# Mutating a minibinder against a gamma carbonic anhydrase family protein

The target was a gamma carbonic anhydrase family protein from Pseudomonadota.

Target sequence: ENAVLHSDAGIEMHIGDYVTIGHQAMLHGCTIGDNSLIGIQAIILNNAVIGKNCIIGANALIPEGKVIPDNSVVMGSPGKVIKTLD

Starting binder: SPFVRLKGRSRTYRRNGKLITRFIIRVASGVIYIIKIIRDKRNKIITATLYQIRNGRRTQIRRITRRVNSEAAYKRARDRLQDIMWRRMMRRAQ

Folding the sequences together gives this model.
């Protein structure tokens, strides 16, 4: 009965452990999984979800609400997954 | 190094009839940034403040007050202070 009643509804930002952010990157209210790297001058817009172990390339733009799976390399504006790590 | 390690979280709660959202970013260096946004629906006021905590000292960096309580006004204040925080944090990250 508590599947939708706990604090998840009020969370607008969560940046996990071992996340590294490049100079001039700008992050709005987003979620970034553990061990991910956000490149220099990248822009992450509201409600975007970046998985664990991701690399967001320099100057990449992650649009509002975009979901990037774990282990992804993303490049471009707008950001596209160009490969999966491992 | 042009990179900084950090983590962050936000929470929203009610206090004294106001809706309060806090964004907290903890940098590995020990610096903390806090954005606190208070939405007072009764008085139709939004107050958004960006703080920096360094060596135990809290400094107010910017405050935005809007005499309207709408979702759009909230989002604009939130986004503006987040942009200011990231620019300040990343300008001297090494």
């Amino acid at each position: 009965e508590n599947a939708v009643l706990h604090s998840d509804a009020g969370i607008e930002m969560h940046i996990g452990d071992y996340v590294t952010i490049g100079h001039q990157a700008m992050l709005h209210g987003c979620t970034i999984g553990d061990n991910s790297l956000i490149g220099i001058q990248a822009i992450i817009l509201n409600n975007a979800v970046i998985g664990k172990n991701c690399i967001i390339g320099a100057n990449a733009l992650i649009p509002e609400g975009k979901v990037i799976p774990d282990n992804s390399v993303v490049m471009g504006s707008p950001g596209k997954v160009i490969k999966t790590l491992d | 190094s042009p990179f900084v390690r950090l983590k962050g979280r936000s929470r929203t709660y009610r206090r004294n009839g106001k809706l309060i959202t806090r964004f907290i970013i903890r940098v590995a260096s020990g610096v903390i940034y806090i954005i606190k946004i208070i939405r007072d629906k009764r008085n139709k006021i939004i107050t958004a403040t960006l703080y920096q905590i360094r060596n135990g000292r809290r400094t107010q960096i910017r405050r935005i007050t809007r005499r309207v309580n709408s979702e759009a006004a909230y989002k604009r204040a939130r986004d503006r202070l987040q942009d200011i925080m990231w620019r300040r944090m990343m300008r001297r990250a090494q």

All structures and binding outcomes here were predicted by computer, not measured.

## R5→L/R11→H

Binding was modelled for R5→L/R11→H, and the pair weakened it. Both positions lay on the binder's first strand. R5 had rested against target Y18, whereas leucine met target Q24 and M26 in a different binding pose. Position 11 traded a glancing contact with target G10 for one with Y18. The starting design remained the incumbent.

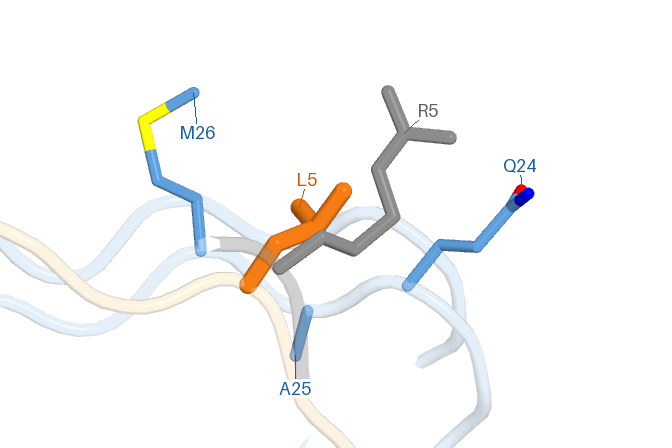
R5→L near target Q24, A25 and M26, with the old binder overlaid on the new pose (old side chain gray, new orange, target blue). Dashes in these pictures mark polar contacts in a single prediction; only those that persist from model to model count as bonds in the text.

## V4→L/R78→L

Variant V4→L/R78→L was predicted to lower affinity. Strand position 4 kept its backbone hydrogen bond to target I21. In the binder's helix, leucine could not replace R78's salt bridge to target E12. The pose shifted, and binder S10, F23 and Y74 also lost contacts with E12, which may explain the decline.

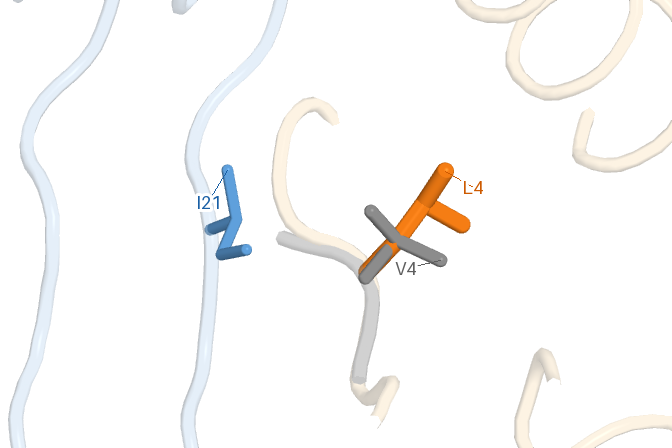
V4→L beside target I21.

## V4→Y/K7→V

For V4→Y/K7→V, the computed verdict was a severely impaired binder. No reliable pose emerged. Valine removed the charge that had paired strand residue K7 with target D17, although the bulky tyrosine may also have contributed.

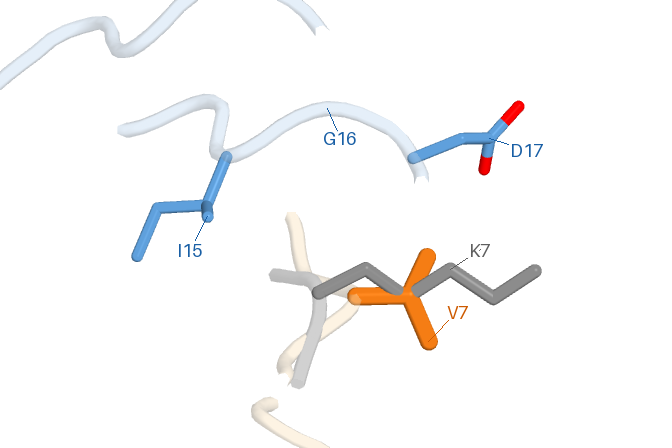
K7→V overlaid on the earlier pose, near target I15, G16 and D17.

## K7→L/R78→S

The K7→L/R78→S variant's predicted affinity fell sharply. The model could not place it with confidence. Neither new side chain was charged, so the salt bridges to target D17 and E12 were both forfeited, a plausible cause.

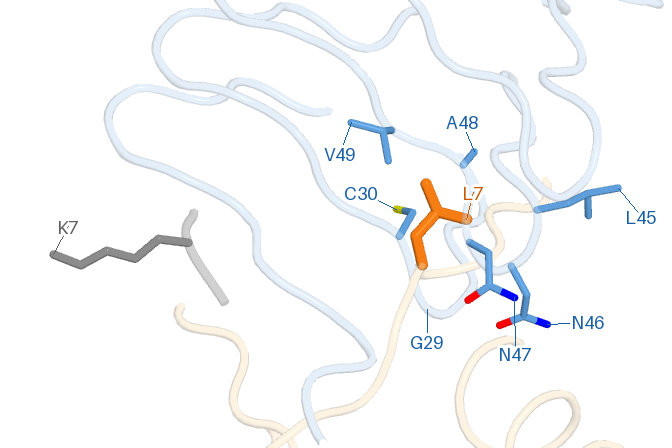
K7→L overlaid on the earlier pose, with target G29, C30 and L45 through V49.

## N16→G/Q82→Y

With N16→G/Q82→Y, modelled binding improved greatly. In the helix, Q82 had touched target H28 and hydrogen-bonded to the backbone of G29. Tyrosine lay against target L27 and H28 and bonded to the L27 backbone, offering both a broad ring and a polar tip. Binder F23 moved from target E12 to I11, and S10 and Y74 lost their hydrogen bonds to E12.

Loop position 16 made no lasting contact in either form. Tyrosine was thus the likelier contributor, though glycine may have eased the turn. This variant became the incumbent.

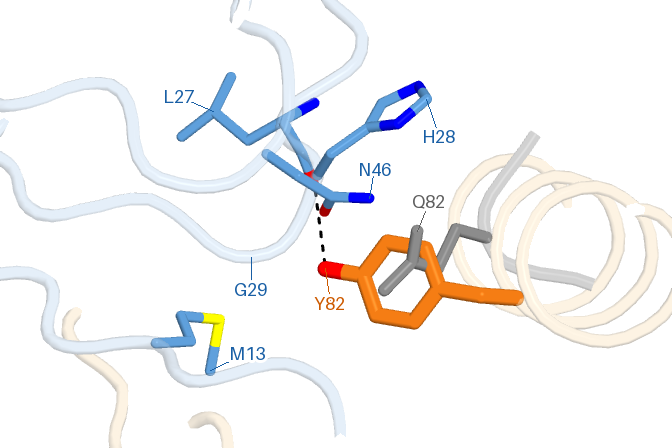
Q82→Y among target M13, L27, H28, G29 and N46.

## F3→V/M90→Q

When F3→V/M90→Q was evaluated, predicted binding suffered badly. Strand residue F3 had covered target T20, G22, L37 and I40, but the smaller valine reached only T20. In the helix, glutamine exchanged methionine's packing on target I21 for hydrogen bonds to the G22 and A25 backbone. These apparently did not repay the lost nonpolar contact.

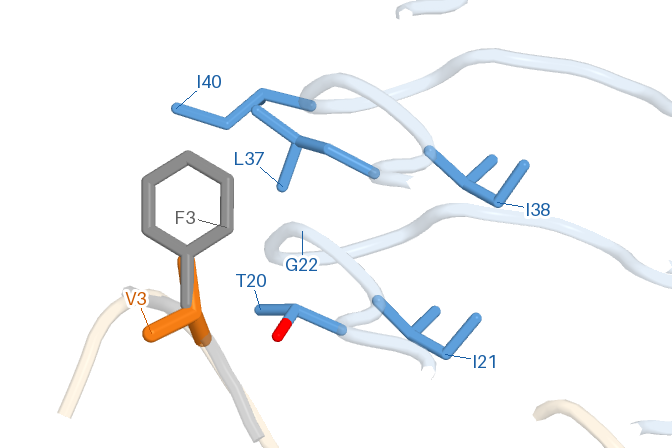
F3→V facing target T20, I21, G22, L37, I38 and I40.

## K7→R/R87→K

Variant K7→R/R87→K was classed as preserving predicted affinity. Both mutations conserved positive charge. Arginine maintained the salt bridge to target D17, while lysine in the helix sat more firmly against target M26. The incumbent was retained.

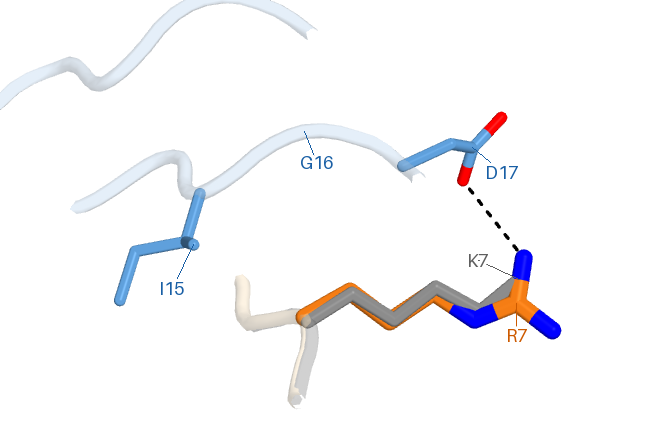
K7→R near target I15, G16 and D17.

## W86→V/R87→L

The model judged W86→V/R87→L a much poorer binder. It found no dependable pose. Helix residue W86 had lain against target M26 and L27 and hydrogen-bonded to the A25 backbone, a double role that valine's side chain could not fill. R87 had only grazed M26, so losing tryptophan probably mattered more.

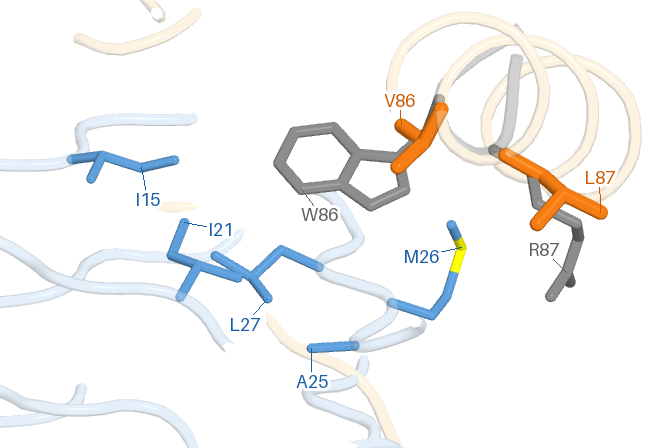
W86→V/R87→L overlaid on the earlier pose, near target I15, I21, A25, M26 and L27.

## R9→K/Q94→D

The expected affinity of R9→K/Q94→D dropped steeply. Strand residue R9 had leaned on target H14, which lysine only brushed. At the binder's C-terminus, the shorter aspartate lost glutamine's hydrogen bond and packing with target H23. Binder R14 also lost a salt bridge to target D8, and restored contacts with target E12 evidently did not compensate.

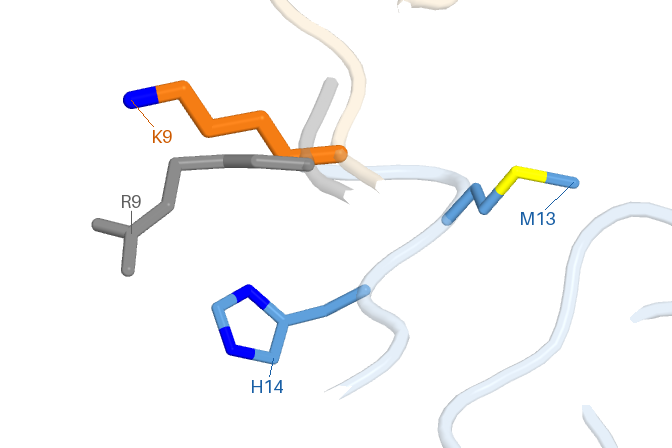
R9→K beside target M13 and H14.

## F3→L/R78→N

Predicted binding with F3→L/R78→N worsened markedly. The pose became uncertain. Leucine may have been too small for the patch that F3 covered, and asparagine too short to reach target I11, where R78 now rested.

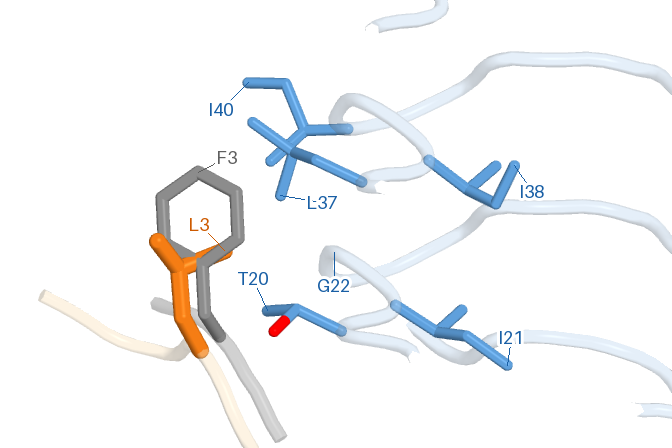
F3→L with target T20, I21, G22, L37, I38 and I40.

## K7→Y/Q94→L

Binding was computed for K7→Y/Q94→L and proved far weaker. No trustworthy complex was obtained. Tyrosine lacked the charge to pair with target D17, and leucine's side chain could not hydrogen-bond to target H23. Either loss could have been responsible.

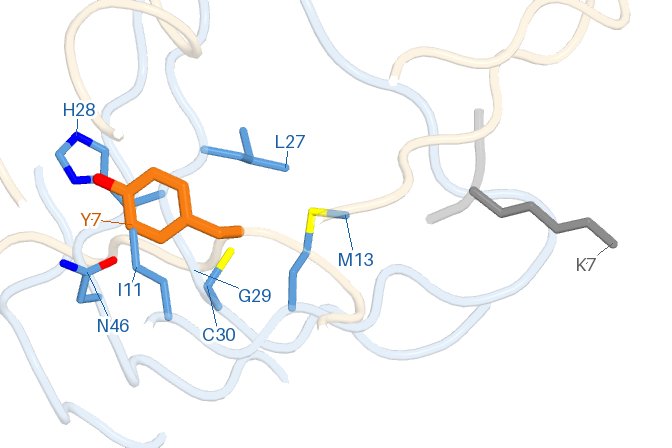
K7→Y overlaid on the earlier pose, with target I11, M13, L27 through C30 and N46.

## R5→Y/R78→Y

Variant R5→Y/R78→Y was predicted to reduce affinity greatly. The pose shifted, with position 5 moving from target Y18 to T20. Y78 left target I11 for L27 and H28, taking the L27 backbone hydrogen bond while binder Y82 lost it. The two tyrosines appeared to compete for one site.

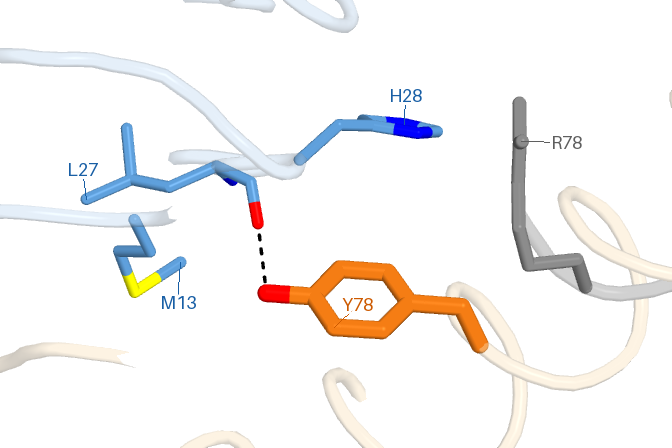
R78→Y near target M13, L27 and H28, with the old binder overlaid on the new pose.

## I25→Q/R78→E

The modelled verdict on I25→Q/R78→E was substantial impairment. The binder had no well-defined placement. Glutamine put a polar group on the second strand where isoleucine had met target M13. Glutamate reversed the charge at position 78, perhaps unfavorably so near the target's acidic E12.

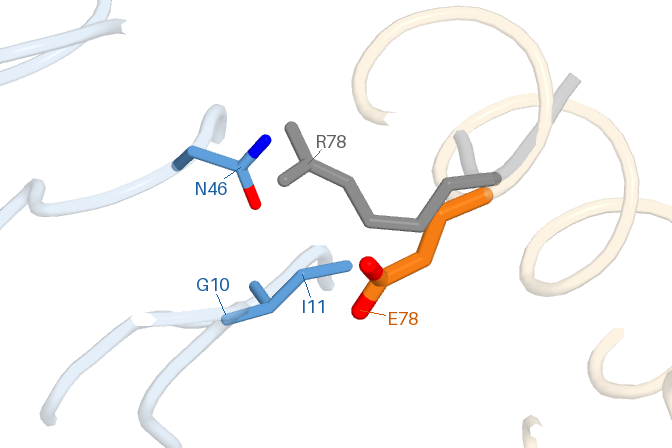
R78→E overlaid on the earlier pose, near target G10, I11 and N46.

## K75→H/W86→L

The K75→H/W86→L variant's computed affinity decreased greatly. Helix position 75 went from no stable contact to skimming target S7. L86 still touched target L27 but lost tryptophan's contact with M26 and hydrogen bond to A25, suggesting that hydrophobicity alone was insufficient here.

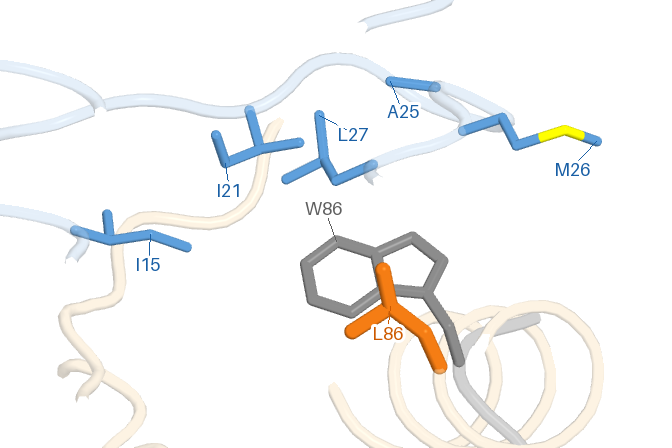
W86→L among target I15, I21, A25, M26 and L27.

## G8→I/T12→D

With G8→I/T12→D, expected binding deteriorated considerably. In the first strand, I8 kept the backbone hydrogen bond to target I15 and added packing against M13 and I15. However, binder L6 and I25 lost their contacts with those residues, so isoleucine may have crowded out its neighbors. Position 12 touched the target only lightly, before and after.

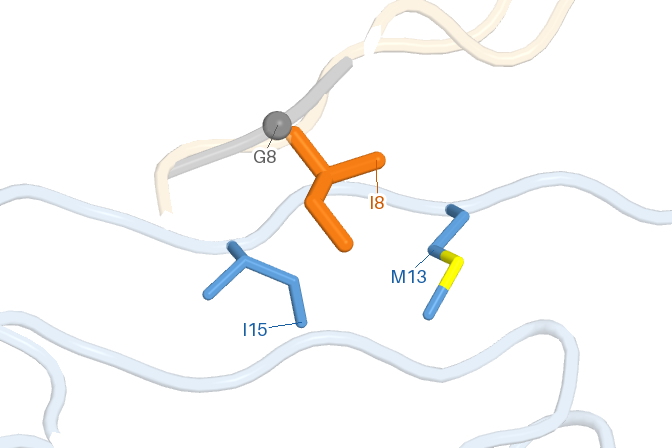
G8→I beside target M13 and I15.

## L6→M/D83→S

Evaluation of L6→M/D83→S showed stronger predicted binding. In the strand, methionine retained the backbone hydrogen bond to target V19 and packing on I21, but lost contact with I15. In the helix, serine stayed against target M26 and gave up aspartate's interactions with H28. Binder R78 gained a hydrogen bond to the target A9 backbone. These changes did not clearly explain the gain, but the variant became the incumbent.

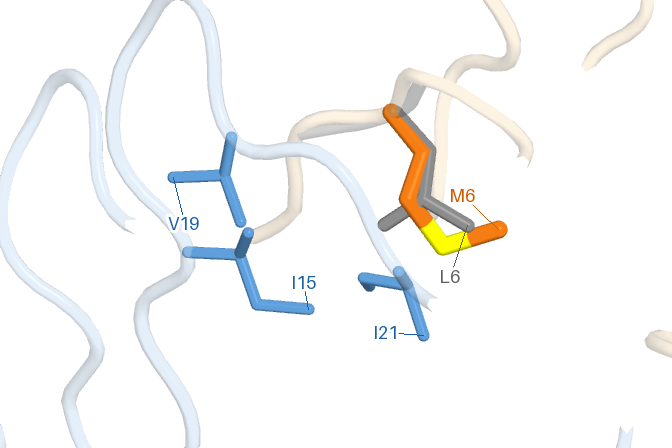
L6→M near target I15, V19 and I21.

## D79→Q/Y82→L

Variant D79→Q/Y82→L was modelled as affinity-lowering. In the helix, Q79 kept aspartate's hydrogen bond to target N46 and added one to H28. Leucine, however, touched target I11 instead of L27 and H28, and had no hydroxyl for the L27 backbone. That loss probably outweighed glutamine's new bond.

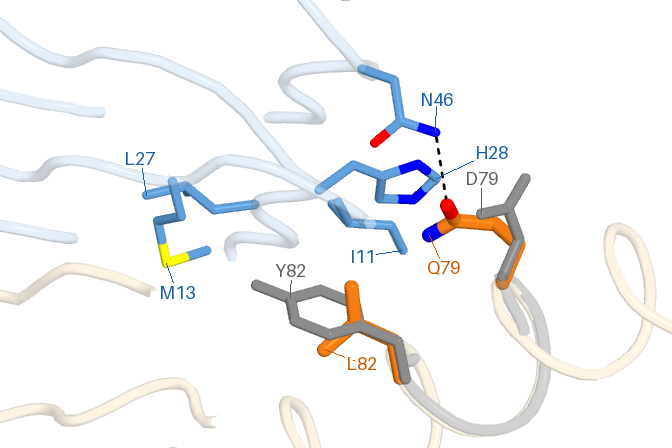
D79→Q/Y82→L among target I11, M13, L27, H28 and N46.

## Y82→H/R87→M

For Y82→H/R87→M, the prediction was a greatly weakened binder. Histidine, although aromatic and polar, only grazed target M13 and L27 and did not reproduce tyrosine's hydrogen bond, perhaps because it was shorter. Methionine lost R87's faint contact with target M26.

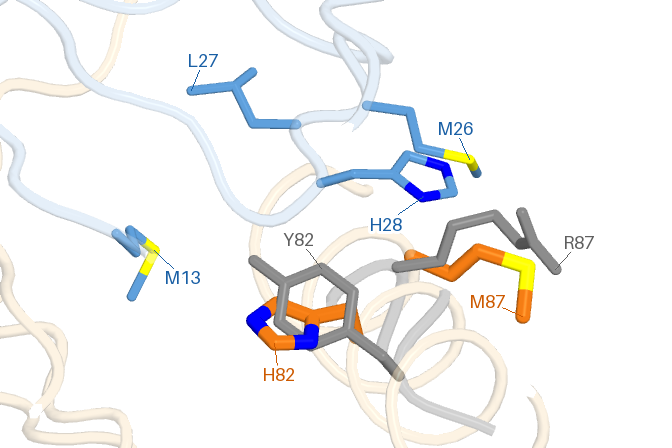
Y82→H/R87→M near target M13, M26, L27 and H28.

## What the predictions favored

The best design carried L6→M/N16→G/Q82→Y/D83→S. It had a confidently modelled interface and was predicted to bind far better than the starting design.

Final binder: SPFVRMKGRSRTYRRGGKLITRFIIRVASGVIYIIKIIRDKRNKIITATLYQIRNGRRTQIRRITRRVNSEAAYKRARDRLYSIMWRRMMRRAQ

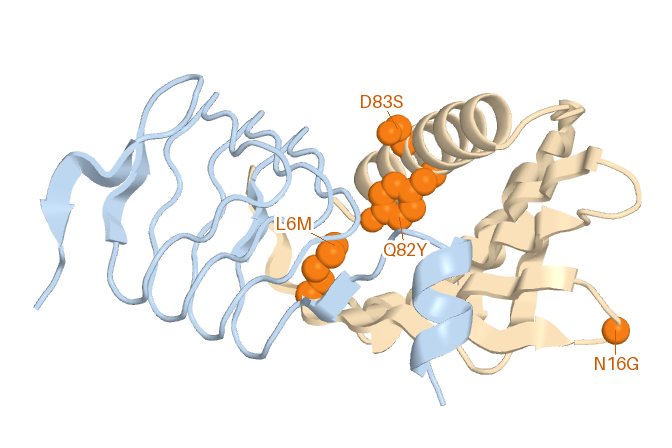
The final complex, with the target pale blue, the binder pale orange and mutated side chains as orange spheres.

Because mutations came in pairs, the preferences at individual positions remained inferences. The predictions favored a binder strand paired with the target backbone from M13 to H23, through binder positions 2, 4, 6, 8 and 10. They also favored large aromatic side chains: binder F3 over target L37 and I40, Y82 against L27 and H28, and W86 against M26 and L27. The last two added hydrogen bonds to the target backbone.

Around this core, the preferred designs had lysine or arginine at binder position 7 facing target D17, nonpolar I25 against target M13, and Q94 bonding to target H23. They also kept arginine at 9 and 78 and glycine at 8. The predictions argued against shrinking the aromatics, removing the charge at 7, or adding bulk at 8 or a tyrosine at 78, where new contacts came at the expense of existing ones.